# Mutating a minibinder against a VapC family toxin

The target was the type II toxin-antitoxin system VapC family toxin from Thermofilum pendens.

Target sequence: MPHSDEYTRLLPVDLGKLKAHVTTLTVLEVLTFIYYSQRASVQNDAFEAISRLYELVPLAPKLIIRAAQLYADCLHHNYVPEVVDLVNVSAALENNLVLVSASPSNYRAYEKYGVVVIGVQDLVSVLDKI

Starting binder sequence: MEYKVILGTPGMSKRKSKKGLKKFKELADEFKKIVKEIKKKVKDPEEQLILEVQVAFLLLNKI

In silico complex, binder last:
């Protein structure tokens, strides 16, 4: 049951000292997963639940401009980024956020742009000290 | 001292291969099982939905 403790610690009650952000592209992927897993007839309320749990970062003009600049720089260095990863990095930079991922290595290519990336377990460890 | 975070999710769009789709489906099967356990243990429908969303985020981050 050790992995179930990880899920429990990320509940809104356990995050009472901070509100996690998600980009609307990440919301698209999460909703796709939910609707695939539980069929389309399950909950129109899933988006509303996400909006209550998280601060949504929309794909607004300032974020688009930042992401496009980073995308172009990646291409100049012969690296084709994953678009959702790039948008998450750009949102973190625009909003001074620490990016949390179960797979921080996916973001190593972007660390030169100044994004701080930590693992889920690192976040859990910080919350335990509180 | 605010500790502000943004959650990243590697999802279906990152794994366009047949291997990536297989992993997505495996996680979906796991999600269905966890949802059944949530419904057994948590009676408030709104609390159920909140937990389901959080688990979905966590599972997708394992891809």
């Amino acid at each position: 049951m050790p992995h179930s403790d990880e899920y429990t610690r990320l509940l809104p009650v356990d995050l009472g000292k901070l509100k996690a952000h998600v980009t609307t592209l990440t919301v698209l992927e999460v909703l796709t997963f939910i609707y695939y897993s539980q069929r389309a007839s399950v909950q129109n309320d899933a988006f509303e639940a996400i909006s209550r749990l998280y601060e949504l970062v929309p794909l607004a003009p300032k974020l688009i401009i930042r992401a496009a600049q980073l995308y172009a720089d990646c291409l100049h260095h012969n690296y084709v980024p994953e678009v959702v990863d790039l948008v998450n990095v750009s949102a973190a930079l625009e909003n001074n956020l620490v990016l949390v991922s179960a797979s921080p290595s996916n973001y190593r290519a972007y660390e030169k742009y100044g994004v701080v990336v930590i693992g889920v377990q690192d976040l859990v460890s910080v919350l335990d000290k509180i | 001292m605010e500790y502000k975070v943004i959650l990243g999710t590697p999802g279906m769009s990152k794994r366009k291969s047949k291997k990536g789709l297989k992993k997505f489906k495996e996680l979906a099967d796991e999600f269905k099982k966890i949802v059944k356990e949530i419904k057994k243990k948590v009676k408030d429908p709104e609390e159920q939905l909140i937990l389901e969303v959080q688990v979905a985020f966590l599972l997708l981050n394992k891809i």

All structures and binding outcomes here were computed, and none was measured in an experiment.

## Step 1: V5Y, F24L, A28G

By the model's reckoning, the V5Y, F24L, A28G variant was a weaker binder than the starting sequence, which remained the parent. In the binder's strand, Tyr5 reached target Val98, Ile118 and Leu123 but gave up Ala20. In the second helix, Leu24 still met target Phe33 and Tyr36, whereas Gly28 lost alanine's packing against Tyr36 and Ser37. Glycine also tends to destabilize helices, though any of the mutations could have been responsible.

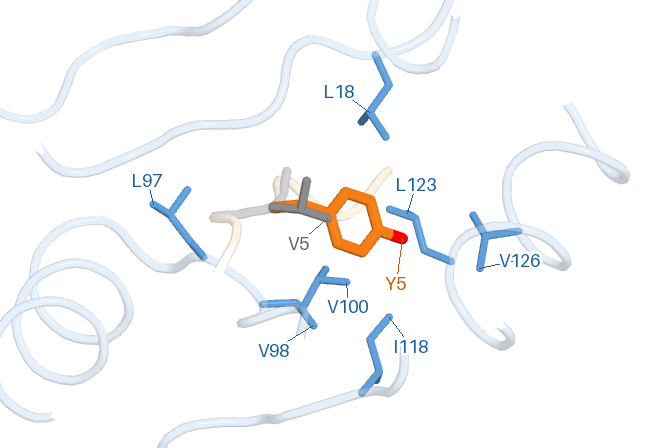
V5Y beside target Leu18, Val98, Val100, Ile118 and Leu123, with the old side chain gray, the new one orange and target residues blue. Dashes in these pictures mark polar contacts in a single prediction; only those that persist from model to model count as bonds in the text.

## Step 2: G8T

With G8T, predicted binding appeared enhanced. Gly8, in the loop after the strand, had offered only a backbone hydrogen bond to target Val100. Thr8 kept it, added a hydrogen bond to the same residue's backbone and settled against target Asn88 and Leu99. Threonine's hydroxyl and methyl groups probably suited this partly polar site, outweighing the packing lost nearby with target Val22 and Thr26. The variant became the parent sequence.

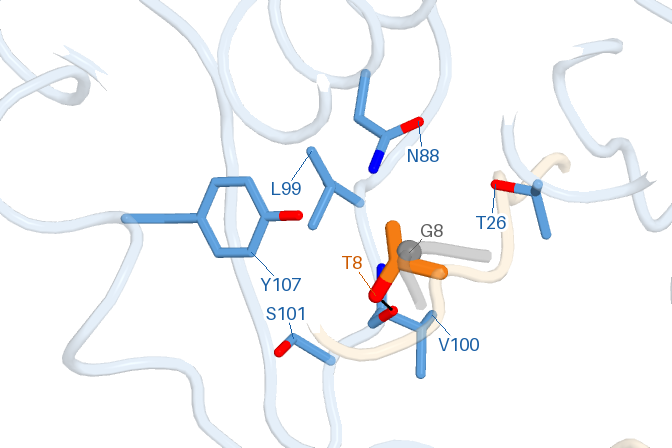
G8T with target Asn88, Leu99 and Val100.

## Step 3: V35T

V35T was predicted to keep the affinity of the parent sequence and was not adopted. Val35, in the second helix, had rested against target Gln38, while the similarly sized but more polar threonine found no lasting partner. That contact apparently contributed little.

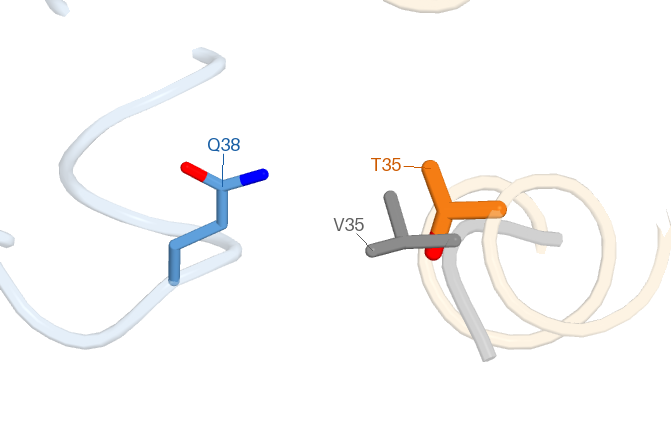
V35T beside target Gln38.

## Step 4: R15K, F24I, N61L

The model rated the R15K, F24I, N61L variant a weaker binder than the parent sequence, and it was discarded. In the first helix, Lys15 kept arginine's charge but lost its salt bridge to target Glu29, perhaps for lack of reach. Ile24 retained target Tyr36 but lost Phe33, and Leu61, in the third helix, only grazed target Ala102, where asparagine had packed. A new salt bridge from binder Lys14 to target Asp85 evidently did not compensate.

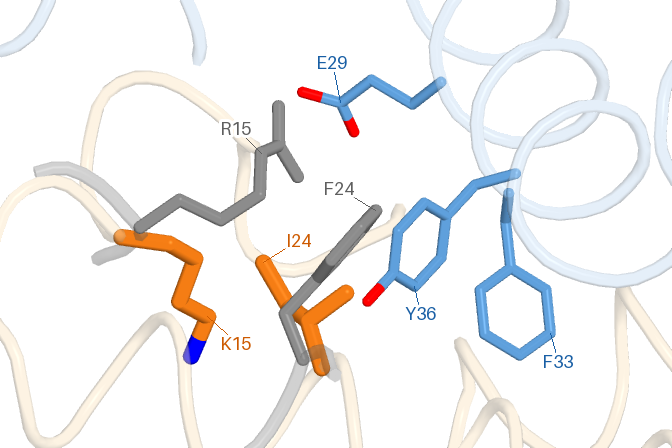
F24I and R15K with target Glu29, Phe33 and Tyr36.

## Step 5: R15E, V35R, L58F

In the presence of R15E, V35R and L58F, modelled binding appeared diminished, so the parent sequence stood. Glu15 lost the salt bridge to target Glu29, and repulsion between like charges was a plausible, though unisolated, cause. Arg35 still lay against target Gln38, while Phe58, in the third helix, exchanged target Tyr7 for Leu10.

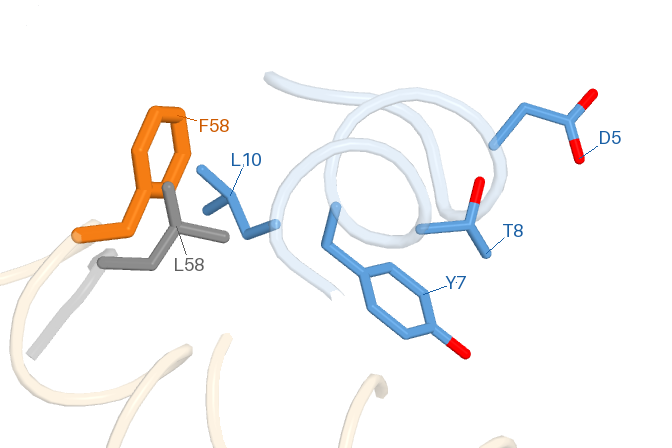
L58F near target Tyr7 and Leu10.

## Step 6: E2I, L7F, F31Y

The E2I, L7F, F31Y variant was expected to match the parent sequence in affinity and was set aside. Ile2 gave up a salt bridge to target Lys19, Phe7 added packing with target Leu10 and Leu123, and Tyr31 kept phenylalanine's partners. Meanwhile, binder Thr8 lost its hydrogen bonds to target Val100. Extra hydrophobic contact may have been offset by the polar losses.

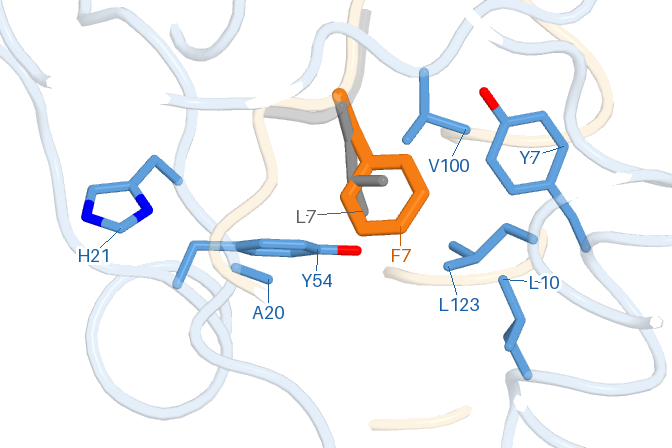
L7F among target Leu10, Ala20, Tyr54, Val100 and Leu123.

## Step 7: L58H

As modelled, L58H made as good a binder as the parent sequence, which was retained. Histidine lay against target Tyr7 just as leucine had, suggesting that this position did not need a strictly hydrophobic side chain.

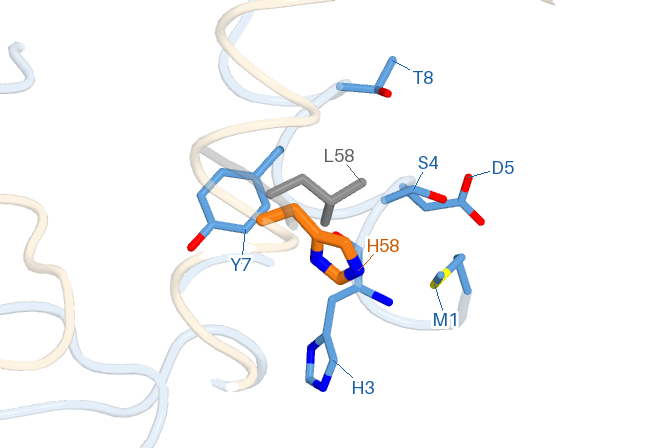
L58H with target Tyr7 and nearby N-terminal residues.

## Step 8: S13N, E46D

With S13N and E46D, predicted binding appeared unaffected, and neither was kept. Asn13, in the first helix, hydrogen bonded to target Glu82 as serine had. Asp46, in the third helix, only brushed target Arg52, like the glutamate before it. Both mutations preserved the local chemistry.

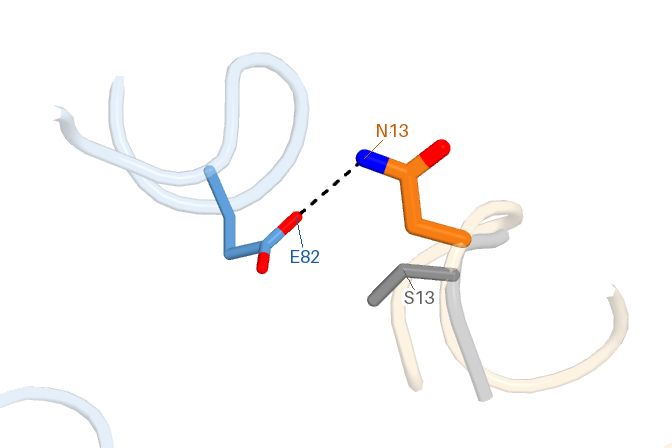
S13N beside target Glu82.

## Step 9: K14H, E30D

The K14H, E30D variant was computed to retain the affinity of the parent sequence and went no further. Both positions lay at the fringe of the interface. His14, like lysine, skimmed target Asn106, and Asp30 lost only a faint contact with target His3.

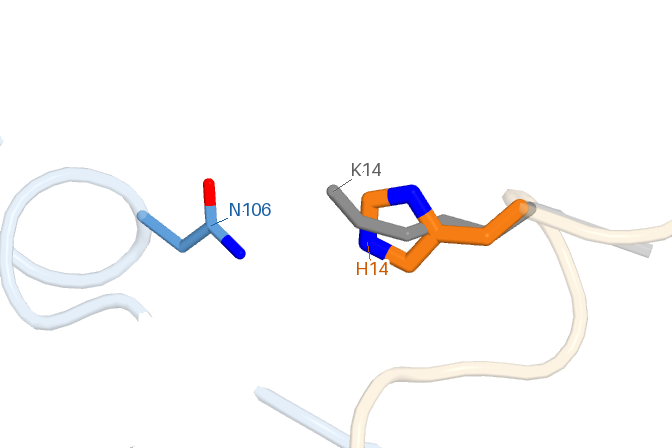
K14H beside target Asn106.

## Step 10: Y3F, T8R

The model judged the Y3F, T8R variant a weaker binder than the parent sequence, so Tyr3 and Thr8 stayed. Phe3 gained hydrophobic partners, including target Leu18 and Leu123, and Arg8 formed salt bridges with target Glu29, Glu82 and Asp85. These gains did not explain the result. However, Arg8 lacked threonine's packing with target Leu99 and its extra hydrogen bond to Val100, and binder Phe57 and Leu60 slipped off target Thr26 and Glu29. A long, charged side chain may have been costly to accommodate here.

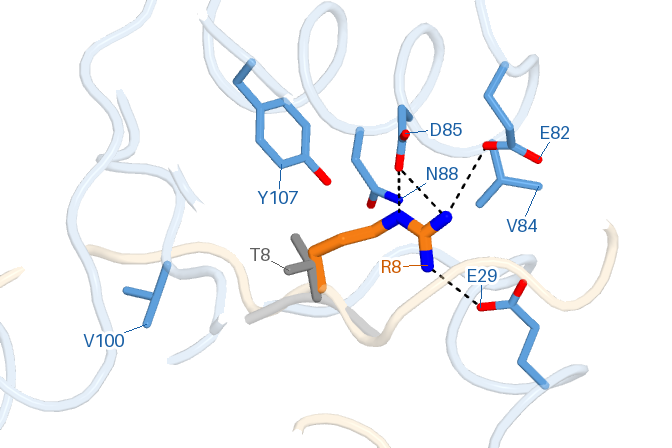
T8R with target Glu29, Glu82, Asp85, Asn88 and Val100.

## Step 11: E2F

E2F left computed binding apparently unchanged and was not carried forward. Near the binder's N-terminus, Phe2 rested on target Gly16 and abandoned glutamate's salt bridge to Lys19. As in step 6, that bridge seemed dispensable.

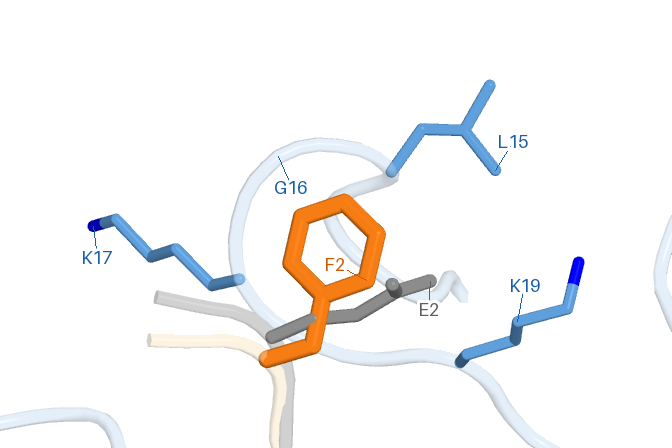
E2F near target Gly16 and Lys19.

## Step 12: K39V, L49K, E52D

The K39V, L49K, E52D variant was predicted to neither gain nor lose affinity, and the parent sequence stood. In the third helix, Lys49 traded leucine's packing with target Ala46 and Ala49 for a salt bridge to Asp45, possibly an even exchange. Binder position 39 still had no stable partner, and position 52 still scarcely reached target Gln38.

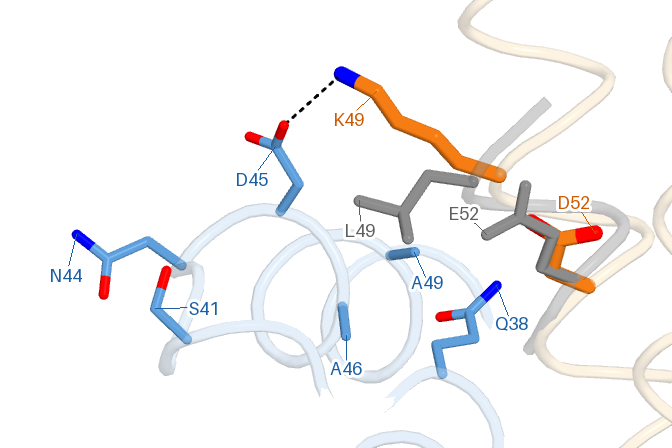
L49K and E52D with target Gln38, Asp45, Ala46 and Ala49.

## Step 13: K4D, L58S

By the model's estimate, the K4D, L58S variant bound as well as the parent sequence, which it did not replace. Asp4 lost packing with target Leu97 but kept the backbone hydrogen bond to Val98, an interaction that needs no particular side chain. Ser58 stayed against target Tyr7 and hydrogen bonded to its backbone.

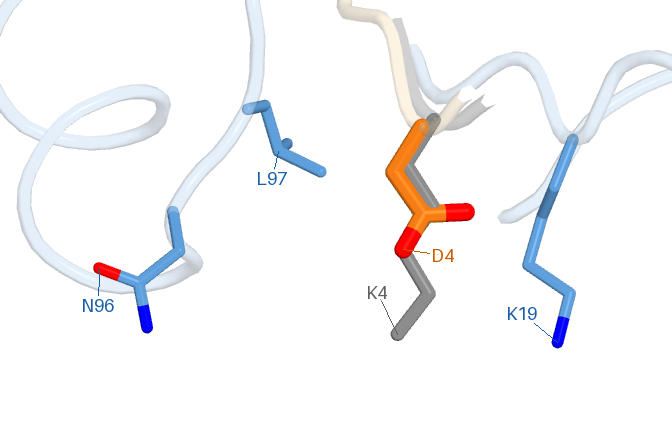
K4D near target Lys19, Asn96 and Leu97.

## Step 14: M12H, L60R

With M12H and L60R, modelled binding appeared unaffected, and both were dropped. His12 largely withdrew from target Glu29, losing methionine's packing and a backbone hydrogen bond. Arg60 formed a salt bridge with that glutamate but lost leucine's contact with target Val30. The new charge pair may simply have balanced the losses.

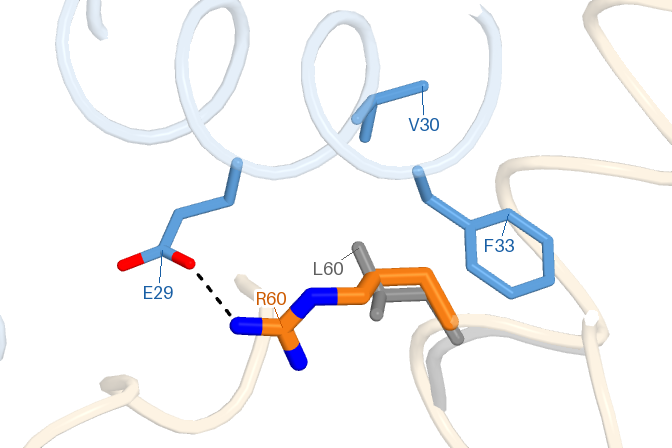
L60R with target Glu29, Val30 and Phe33.

## Step 15: Q54E

Q54E was expected to preserve the affinity of the parent sequence and was not taken up. In the third helix, Glu54 kept contact with target Leu11 but lost Leu53. Glutamate's similar shape may have sufficed, although its charge found no partner.

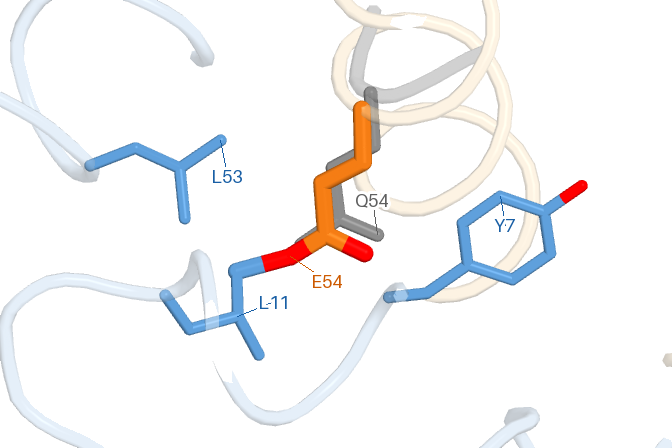
Q54E among target Tyr7, Leu11 and Leu53.

## Step 16: V5I, L7M, L60K

According to the model, the V5I, L7M, L60K variant bound more weakly than the parent sequence, and it was rejected. The strand kept its backbone hydrogen bonds, but Ile5 exchanged target Leu18 and Val98 for Leu123, and Met7 lost target Ala20. Lys60 made the same trade as Arg60 in step 14, where no penalty emerged. Altered strand packing was therefore the likelier cause, though it was not tested alone.

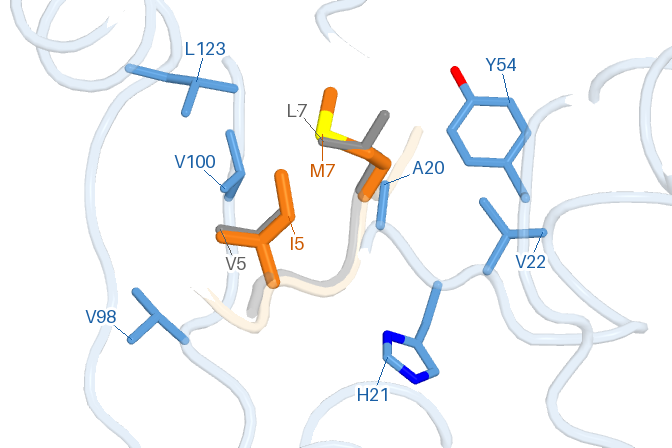
V5I and L7M with target Ala20, His21, Tyr54, Val98, Val100 and Leu123.

## Step 17: E2R, L49A

In the presence of E2R and L49A, predicted binding appeared enhanced. Arg2 formed a salt bridge with target Asp14 in place of glutamate's bridge to Lys19. Binder Ala49 touched only target Asp45, but the target alanines that leucine had covered, Ala49 and Ala46, were taken up by binder Ile50 and Val53. The smaller side chain may have let the helices fit more closely, although the mutations' effects could not be separated. Both joined G8T in the parent sequence.

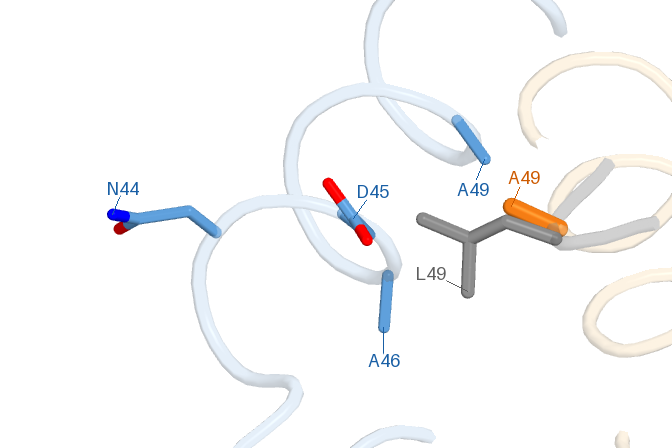
L49A beside target Asp45, Ala46 and Ala49.

## Step 18: E46V

E46V was predicted to hold the affinity of the new parent sequence and was left out. Glu46 had by now formed a salt bridge with target Arg52, whereas valine offered only packing. Elsewhere, binder Arg15 regained its bridge to target Glu29 as binder Thr9 lost a hydrogen bond to it, so these shifts may have cancelled.

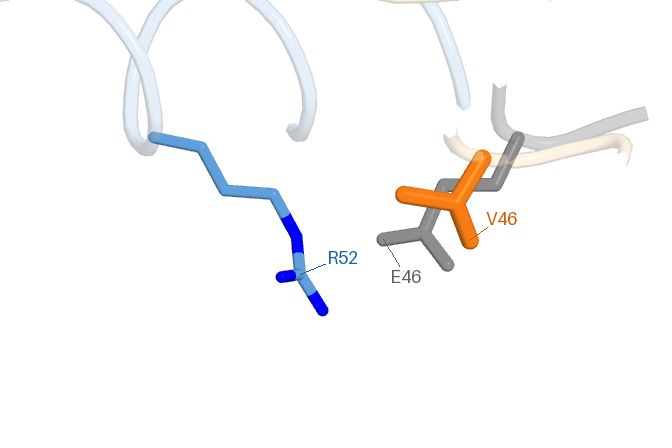
E46V beside target Arg52.

## Step 19: K4P, M12L, L21R

By the model's reckoning, the K4P, M12L, L21R variant was a stronger binder than the parent sequence, and all three mutations were kept. Pro4 preserved the backbone hydrogen bond with target Val98, Leu12 stayed against target Glu29 but lost a backbone hydrogen bond, and Arg21, like leucine, had no lasting target contact. These contacts did not explain the gain. Proline may have stiffened the start of the strand, where binder Arg2 gained packing with target Lys17 and Leu18 and a hydrogen bond to the Leu18 backbone.

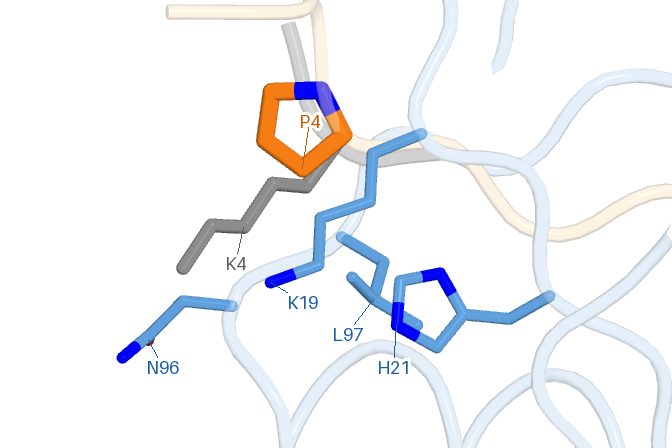
K4P near target Lys19, His21, Asn96 and Leu97.

## The resulting design

The best design carried E2R, K4P, G8T, M12L, L21R and L49A. It was predicted to bind far better than the starting sequence, and its interface was modelled with confidence.

Final binder sequence: MRYPVILTTPGLSKRKSKKGRKKFKELADEFKKIVKEIKKKVKDPEEQAILEVQVAFLLLNKI

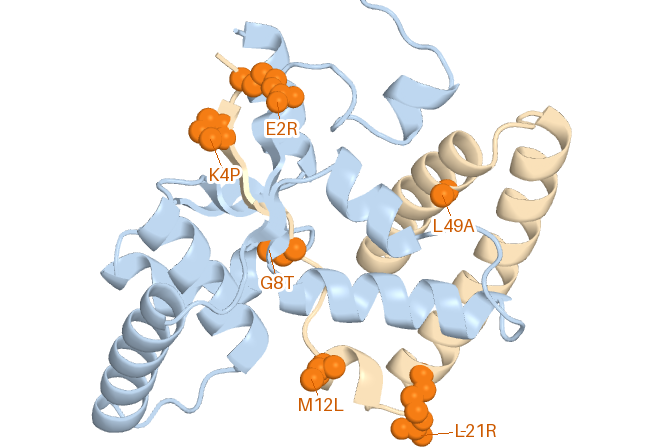
The final complex, with the target pale blue, the binder pale orange and side chains that differ from the start as orange spheres.

## What the predictions favored

The predictions favored a binder strand, spanning Tyr3 to Leu7, that paired with the target backbone at Lys17, Lys19, His21, Val98 and Val100. Binder Val5, Ile6 and Leu7 supplied hydrophobic packing. Just beyond them, position 8 favored threonine, compact and able to both pack and hydrogen bond, the only improvement traced to a single mutation.

The helices presented aromatic and aliphatic side chains: binder Phe24, Leu27, Phe31, Leu59 and Leu60 around target Phe33, binder Ile50 and Val53 against target Leu53, and binder Phe57 against target Val30 and Tyr54. Most were never varied, so their importance was inferred from structure. Binder Ser13 and Arg15 gave the acidic target residues Glu82 and Glu29 a hydrogen bond donor and a positive charge.

Arg2 with Ala49, and Pro4 with Leu12 and Arg21, were favored as groups, while binder positions 35, 46, 54 and 58 tolerated single mutations without benefit. The predictions disfavored combinations that enlarged Val5, replaced Arg15 or Phe24, or put glycine at 28 or arginine at 8. Additional salt bridges or bulk did not reliably improve predicted binding when existing packing or hydrogen bonds were lost along the way.